# Designing a minibinder against a RelE/ParE family toxin

The target was a type II toxin-antitoxin system RelE/ParE family toxin from Prevotellaceae.

Target sequence: MAEIVVHKLYEEKERQYIIDAYENFGKKTARKWKEELMKIQNFLKKYPEGKPPFLGAPKFSYLLRGANFMRNFKLVYYYDESLDVVHIVDIWDMRQNPKRFSVSKYK

Starting binder: NELEDLYDKLQNLDPSDEKEILELIKLIRKFEKISDDYKTEDKEEVEELKDQMWAVIEEILSDDDEEEDQ

In silico complex, binder last:
Amino acid sequence: MAEIVVHKLYEEKERQYIIDAYENFGKKTARKWKEELMKIQNFLKKYPEGKPPFLGAPKFSYLLRGANFMRNFKLVYYYDESLDVVHIVDIWDMRQNPKRFSVSKYK
Amino acid sequence: NELEDLYDKLQNLDPSDEKEILELIKLIRKFEKISDDYKTEDKEEVEELKDQMWAVIEEILSDDDEEEDQ
């Protein structure tokens, strides 16, 4: 099974979205956010290339992929096959302007 | 200071009191807004506090009993 490495940007966004969900919609919605993200991570341990390429992503040294969750959000990741490691790099709100998407933060 | 206020809130939190949890969330938001302003010598304490804040939130979310607001 592949190893999961979460990047700092993802960790910060996960925390902010869960807190936002708790405050705006309550404990059950916040729990749902955490559960959905953990389900995706567990799936990627078994199937690192099991989610489609993130179409429209800028040039990056790896193929960026996306896992949809919670209707309008995408967990953004890539797979390093040589090390068998999944790098989870971002949570993207698909309602945002796609021009704001940038890969320069994924080092 | 803000770090001390957050530590006190974490130590005294009643996880069954929804009002206290919402107050903690507001303090976390305030802390996250200013956390980039801390200097390198404070970074270890800031990171530990972030981890402690998140551990509390995760414990609250992992409670198996769905609490009904009363």

All structures and binding effects were predictions from computer-modelled interfaces, not measurements.

## Binder helices 2 and 3

Under E18→V + R29→K + E47→Y, predicted binding was worse than for the parent, meaning the best design so far, here the starting binder. Binder E18 had hydrogen-bonded to target Y22, R29 had paired with target D20 and E23, and E47 with target K8. The mutant could not be placed reliably, leaving the cause unclear, and was dropped.

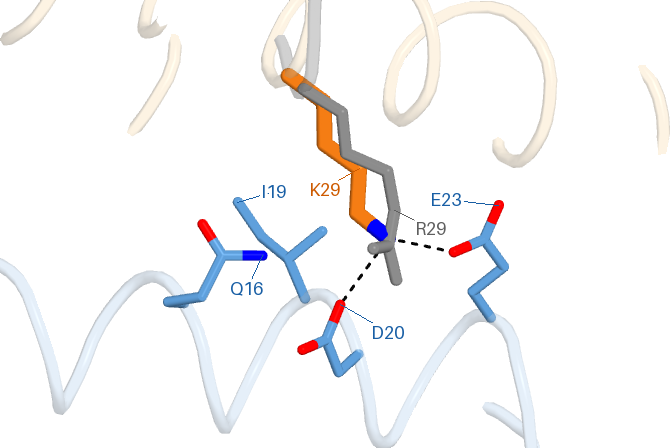
R29→K near target I19, D20 and E23, with the old side chain gray, the new one orange and target residues blue. Throughout, dashed lines are the polar contacts of just the one model drawn; only those that persist from model to model count as bonds in the text.

The I25→M + I28→V + K50→I + S62→M mutant was predicted to be the stronger binder and became the parent. M25 added target I18 to its predecessor's packing against I19 and Y22, while V28 gave up a marginal contact. I50 removed a positive charge near target K8, and M62 reached target R31, K34 and E35, where serine had made no lasting contact. Broader packing and less repulsion plausibly outweighed the loss of binder R29's salt bridges, though no replacement could be credited individually.

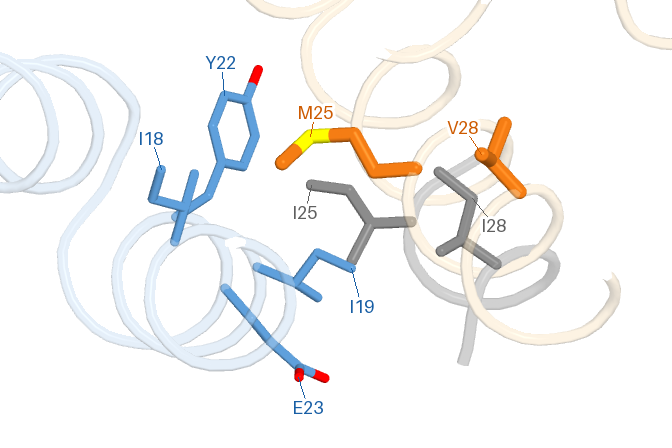
I25→M + I28→V beside target I18, I19, Y22 and E23.

## The end of helix 3 and the acidic tail

Per the model, binding after I21→V + L61→E + D64→L moved sharply downward, so the parent stayed. Binder I21 and L61 had both rested against target Y22, and D64 had formed a salt bridge with target R31. No dependable pose emerged, but putting a charge into a hydrophobic contact and removing an ion pair could both have been costly.

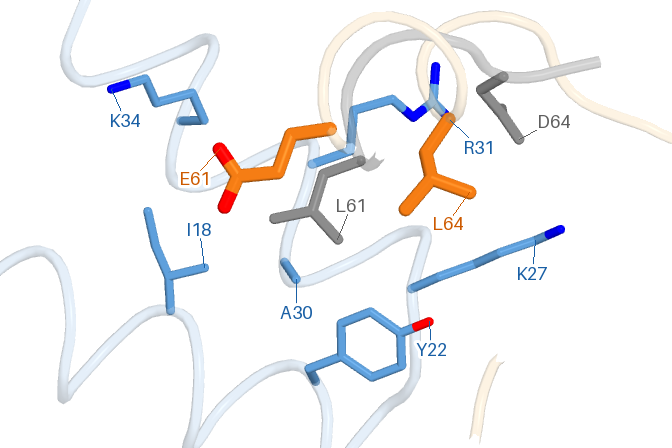
L61→E + D64→L near target Y22, A30 and R31.

With E66→D, binding was likely to be comparable, and the parent was kept. The shorter acid touched target K28 and paired with R31, whereas glutamate had had no stable partner. An exposed salt bridge from a flexible tail may add little, because water competes for both charges.

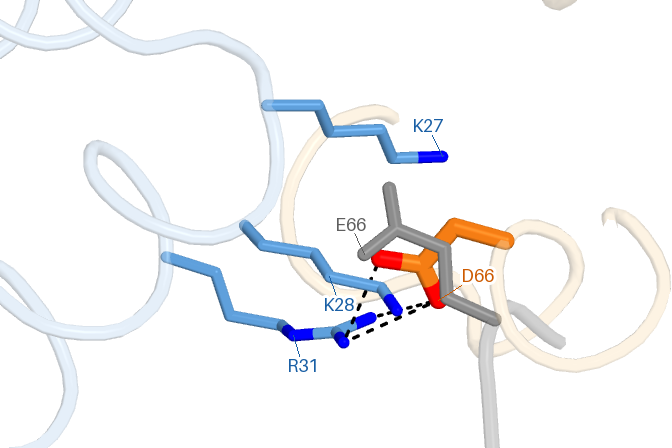
E66→D near target K27, K28 and R31.

The binder was altered by L61→I, and its modelled grip stayed about as it was. Leucine had leaned on target Y22, while isoleucine lay against A30 and R31. One compact hydrophobic side chain apparently served as well as the other, and the replacement was not adopted.

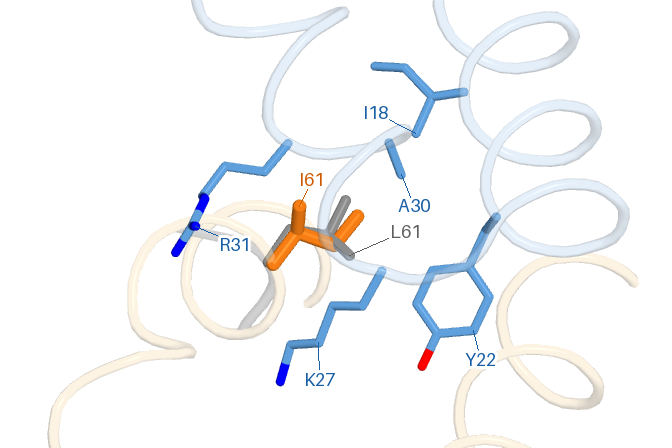
L61→I among target Y22, A30 and R31.

Under D36→F + L61→Y + M62→K, predicted binding was far worse, and the parent stood. Binder D36 had paired with target K8, L61 had touched Y22, and M62 had lain across R31, K34 and E35. With no trustworthy pose, one could only suspect the lost salt bridge, the added bulk or a lysine close to two basic target residues.

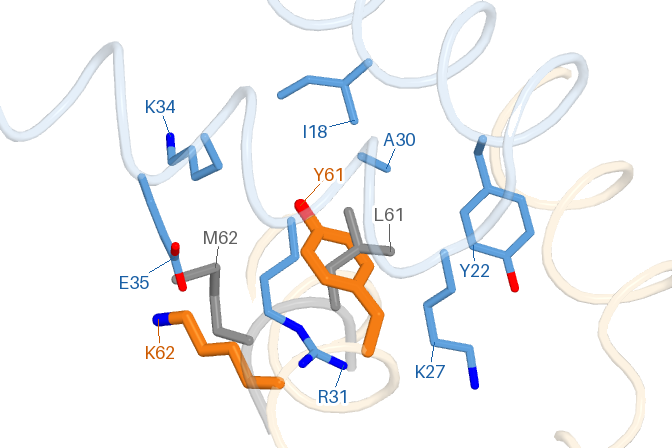
L61→Y + M62→K near target Y22, R31, K34 and E35.

## Polar contacts and the central helix face

The L22→E + K26→F + D36→N mutant was predicted to be neither stronger nor weaker and was set aside. Binder position 22 kept target Y22 but lost E23, and F26 abandoned lysine's contacts with target I19 and E23. N36 exchanged attraction to target K8 and repulsion from E12 for hydrogen bonds to both. Binder R29 also regained its salt bridges, so gains and losses may have cancelled.

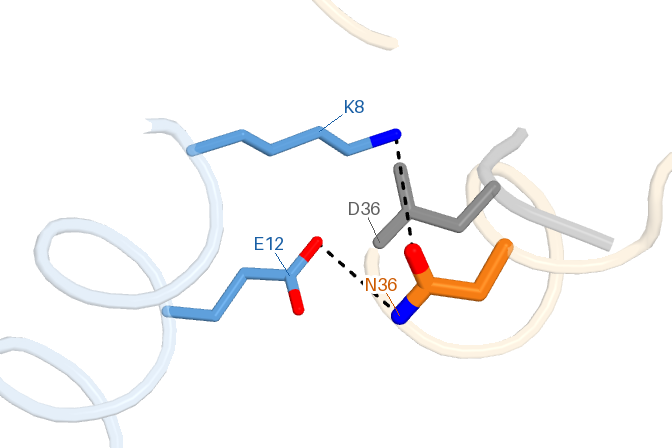
D36→N beside target K8 and E12.

Per the model, binding after E18→L + E47→D + W54→I + M62→E moved steeply downward, leaving the parent in place. The original residues had engaged target Y22, K8, the R15/I18/I19 patch and the R31/K34/E35 patch, respectively. Shrinking the tryptophan could have removed substantial packing, but four simultaneous replacements and an uncertain pose prevented assigning blame.

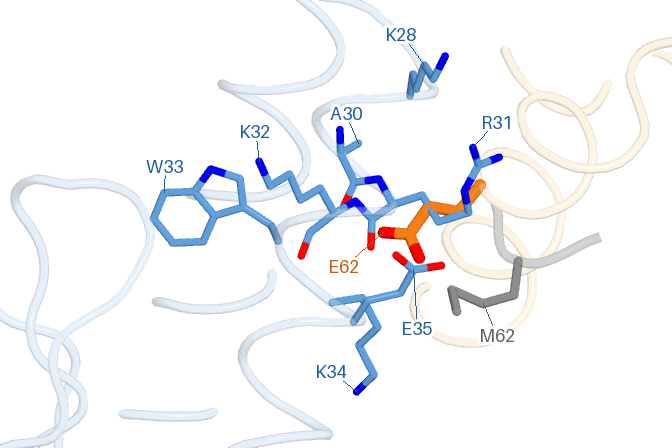
M62→E near target R31, K34 and E35, with the mutant laid onto the parent's pose.

With R29→K alone, binding was likely to be better, and this mutant became the parent. Arginine had touched target E12 and I19 and hydrogen-bonded to Q16. Lysine instead bonded to the E12 backbone and lay along Q16 and I19. Its slimmer tip perhaps fitted this spot better, even though a few neighboring contacts disappeared. The first mutant had also carried this replacement, showing how a combination can mask a useful one.

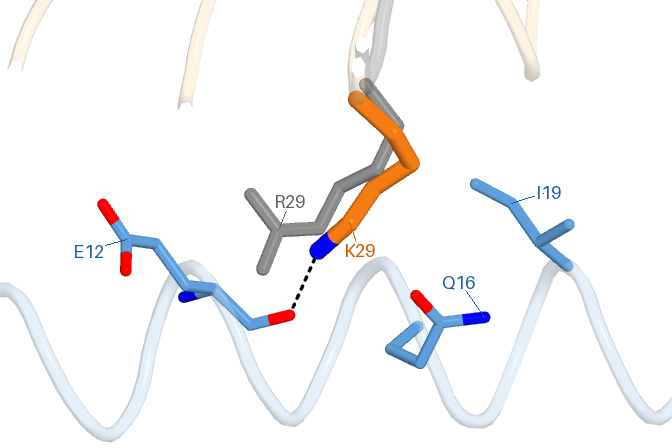
R29→K among target E12, Q16 and I19.

The binder was altered by M25→A + E32→S + W54→F + D65→V. Its modelled grip loosened greatly, and the mutant was rejected. A25 no longer reached target Y22, while S32 and V65 traded salt bridges with target R15 and R31 for a hydrogen bond and simple packing, respectively. F54 kept tryptophan's partners with a smaller ring, and binder K29 lost its backbone bond. Thinner packing and lost ion pairs probably added up.

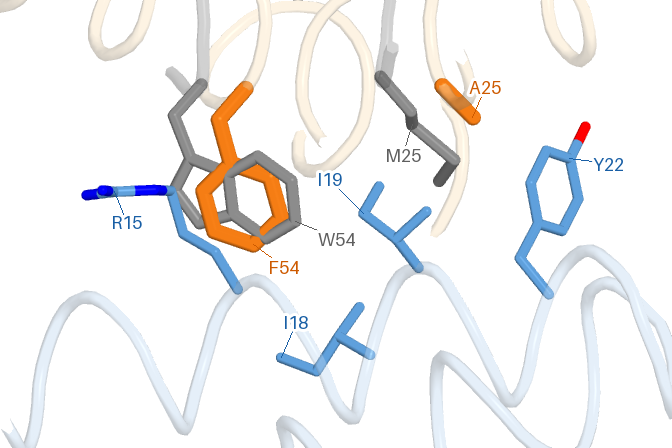
M25→A + W54→F against target R15, I18, I19 and Y22.

## Around target Y22, A30 and K34

Under L61→Y, predicted binding was worse, so leucine stayed. Tyrosine retained target Y22 and A30 and added I18, R31 and K34, but binder E58 lost its packing on K34. Touching more residues did not mean fitting better: the large ring may have crowded a site suited to leucine or isoleucine.

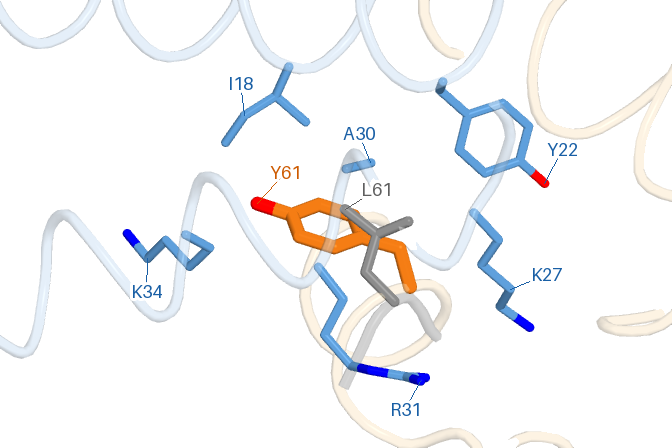
L61→Y among target I18, Y22, A30, R31 and K34.

The I21→R + E58→Y + D65→E mutant was predicted to be much the weaker binder and was discarded. R21 added a hydrogen bond to target Y22, but brought charge into a hydrophobic contact. Y58 touched target I18 and K34 while forfeiting the K34 salt bridge, and E65 lost the pairing with target R31. Those losses, along with binder K29's backbone bond, plausibly outweighed the new contacts.

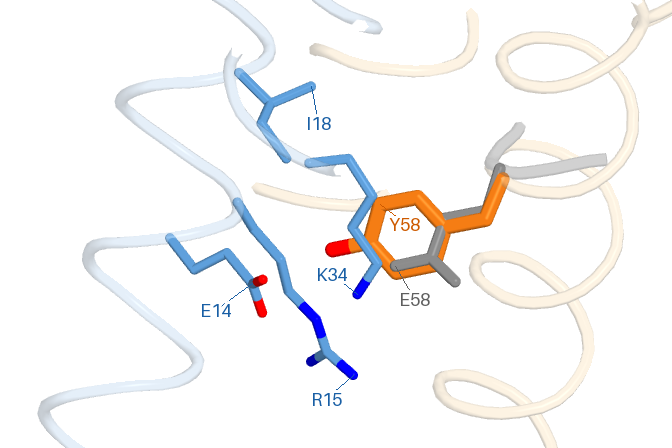
E58→Y near target E14, I18 and K34.

Per the model, binding after V28→Q + K43→D + L61→Q moved far downward, and the parent remained. Binder V28 had only grazed target R15, K43 had sat near the like-charged target K8, and L61 had covered target Y22 and A30. An acid near K8 looked reasonable electrostatically, making a polar residue at 61 a suspect, but no reliable pose was available to check this.

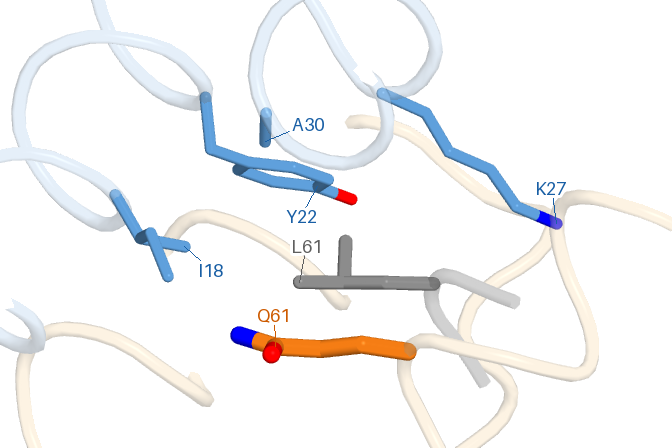
L61→Q near target Y22 and A30, with the mutant laid onto the parent's pose.

With E18→Q + L61→I + E66→D, binding was likely to be better, and all three were carried forward. Q18 kept its contact with target Y22 while shedding a charge, I61 touched target A30 but no longer Y22, and D66 paired with target R31. The latter two replacements had each been neutral in an earlier parent, so the gain could have come from Q18 or from the combination.

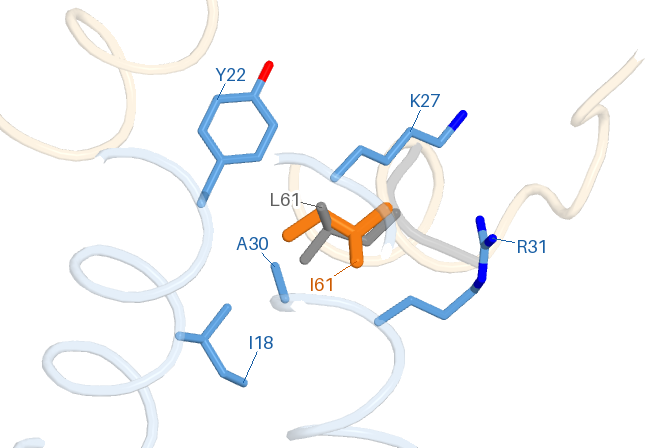
L61→I near target Y22, A30 and R31.

## Helix 1, helix 3 and the tail

The binder was altered by Y7→K. Its modelled grip loosened, and tyrosine was retained. Neither residue at this helix 1 position made lasting contact with the target, so direct contacts did not explain the result. Binder K29 lost its hold on target E12 and Q16 and paired with E23, suggesting an indirect shift in the interface.

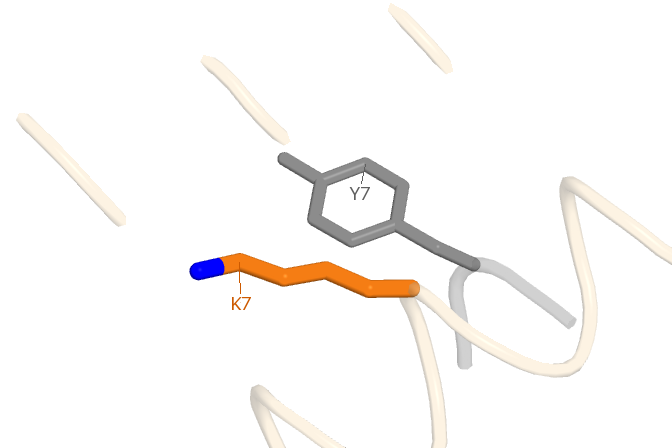
Y7→K, with the parent laid onto the mutant's pose and no target residue close enough to draw.

Under W54→F + D63→S + D65→V, predicted binding was far worse, and the parent was kept. F54 held target R15 and I19 but lost I18. S63 bonded to target K27 but no longer to R31, V65 gained a backbone bond to K27, and binder K29 again left the E12 backbone. A smaller ring and a less acidic tail were both plausible causes, and this mutant could not separate them.

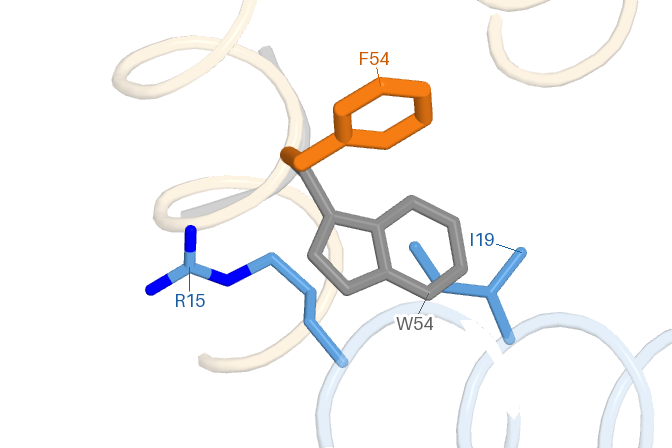
W54→F beside target R15 and I19, with the parent laid onto the mutant's pose.

## What the target asked of a binder

The best design combined E18→Q + I25→M + I28→V + R29→K + K50→I + L61→I + S62→M + E66→D. It had a confidently modelled interface and was predicted to bind far better than the starting binder.

Final binder: NELEDLYDKLQNLDPSDQKEILELMKLVKKFEKISDDYKTEDKEEVEELIDQMWAVIEEIIMDDDDEEDQ

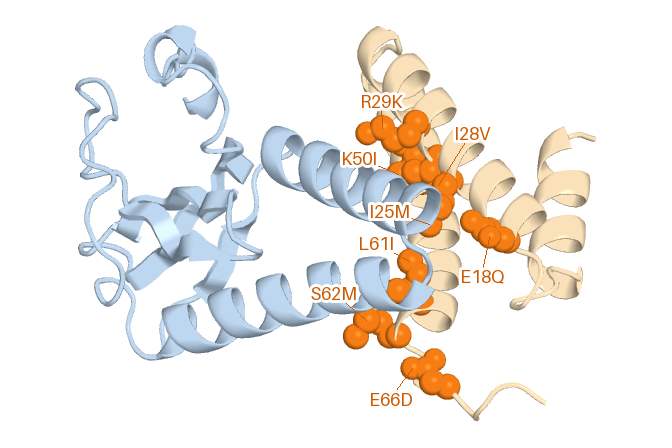
The final complex, with the target pale blue, the binder pale orange and side chains that differ from the start as orange spheres.

The predictions favored a hydrophobic center, with binder I21, L22 and M25 around target Y22, and M25 and W54 over target I19. W54 also covered target R15 and I18. Every mutant that shrank it fared far worse, although each carried other replacements. Binder position 61 suited leucine or isoleucine near target A30, and M62 extended the packing across target R31, K34 and E35.

Around this center, the predictions favored lysine at binder position 29, reaching the target E12 backbone. The best design also set acids against basic target residues: D36 and E47 against K8, E32 against R15, E58 against K34, and D64 and D66 against R31.

The clearest replacements to avoid were tyrosine at binder position 61 and lysine at 7, each predicted to weaken binding on its own. Combined mutants also argued, less directly, against polar or charged residues at 21 and 61, charges at 62, smaller side chains at 25 and 54, and stripping acids from the tail.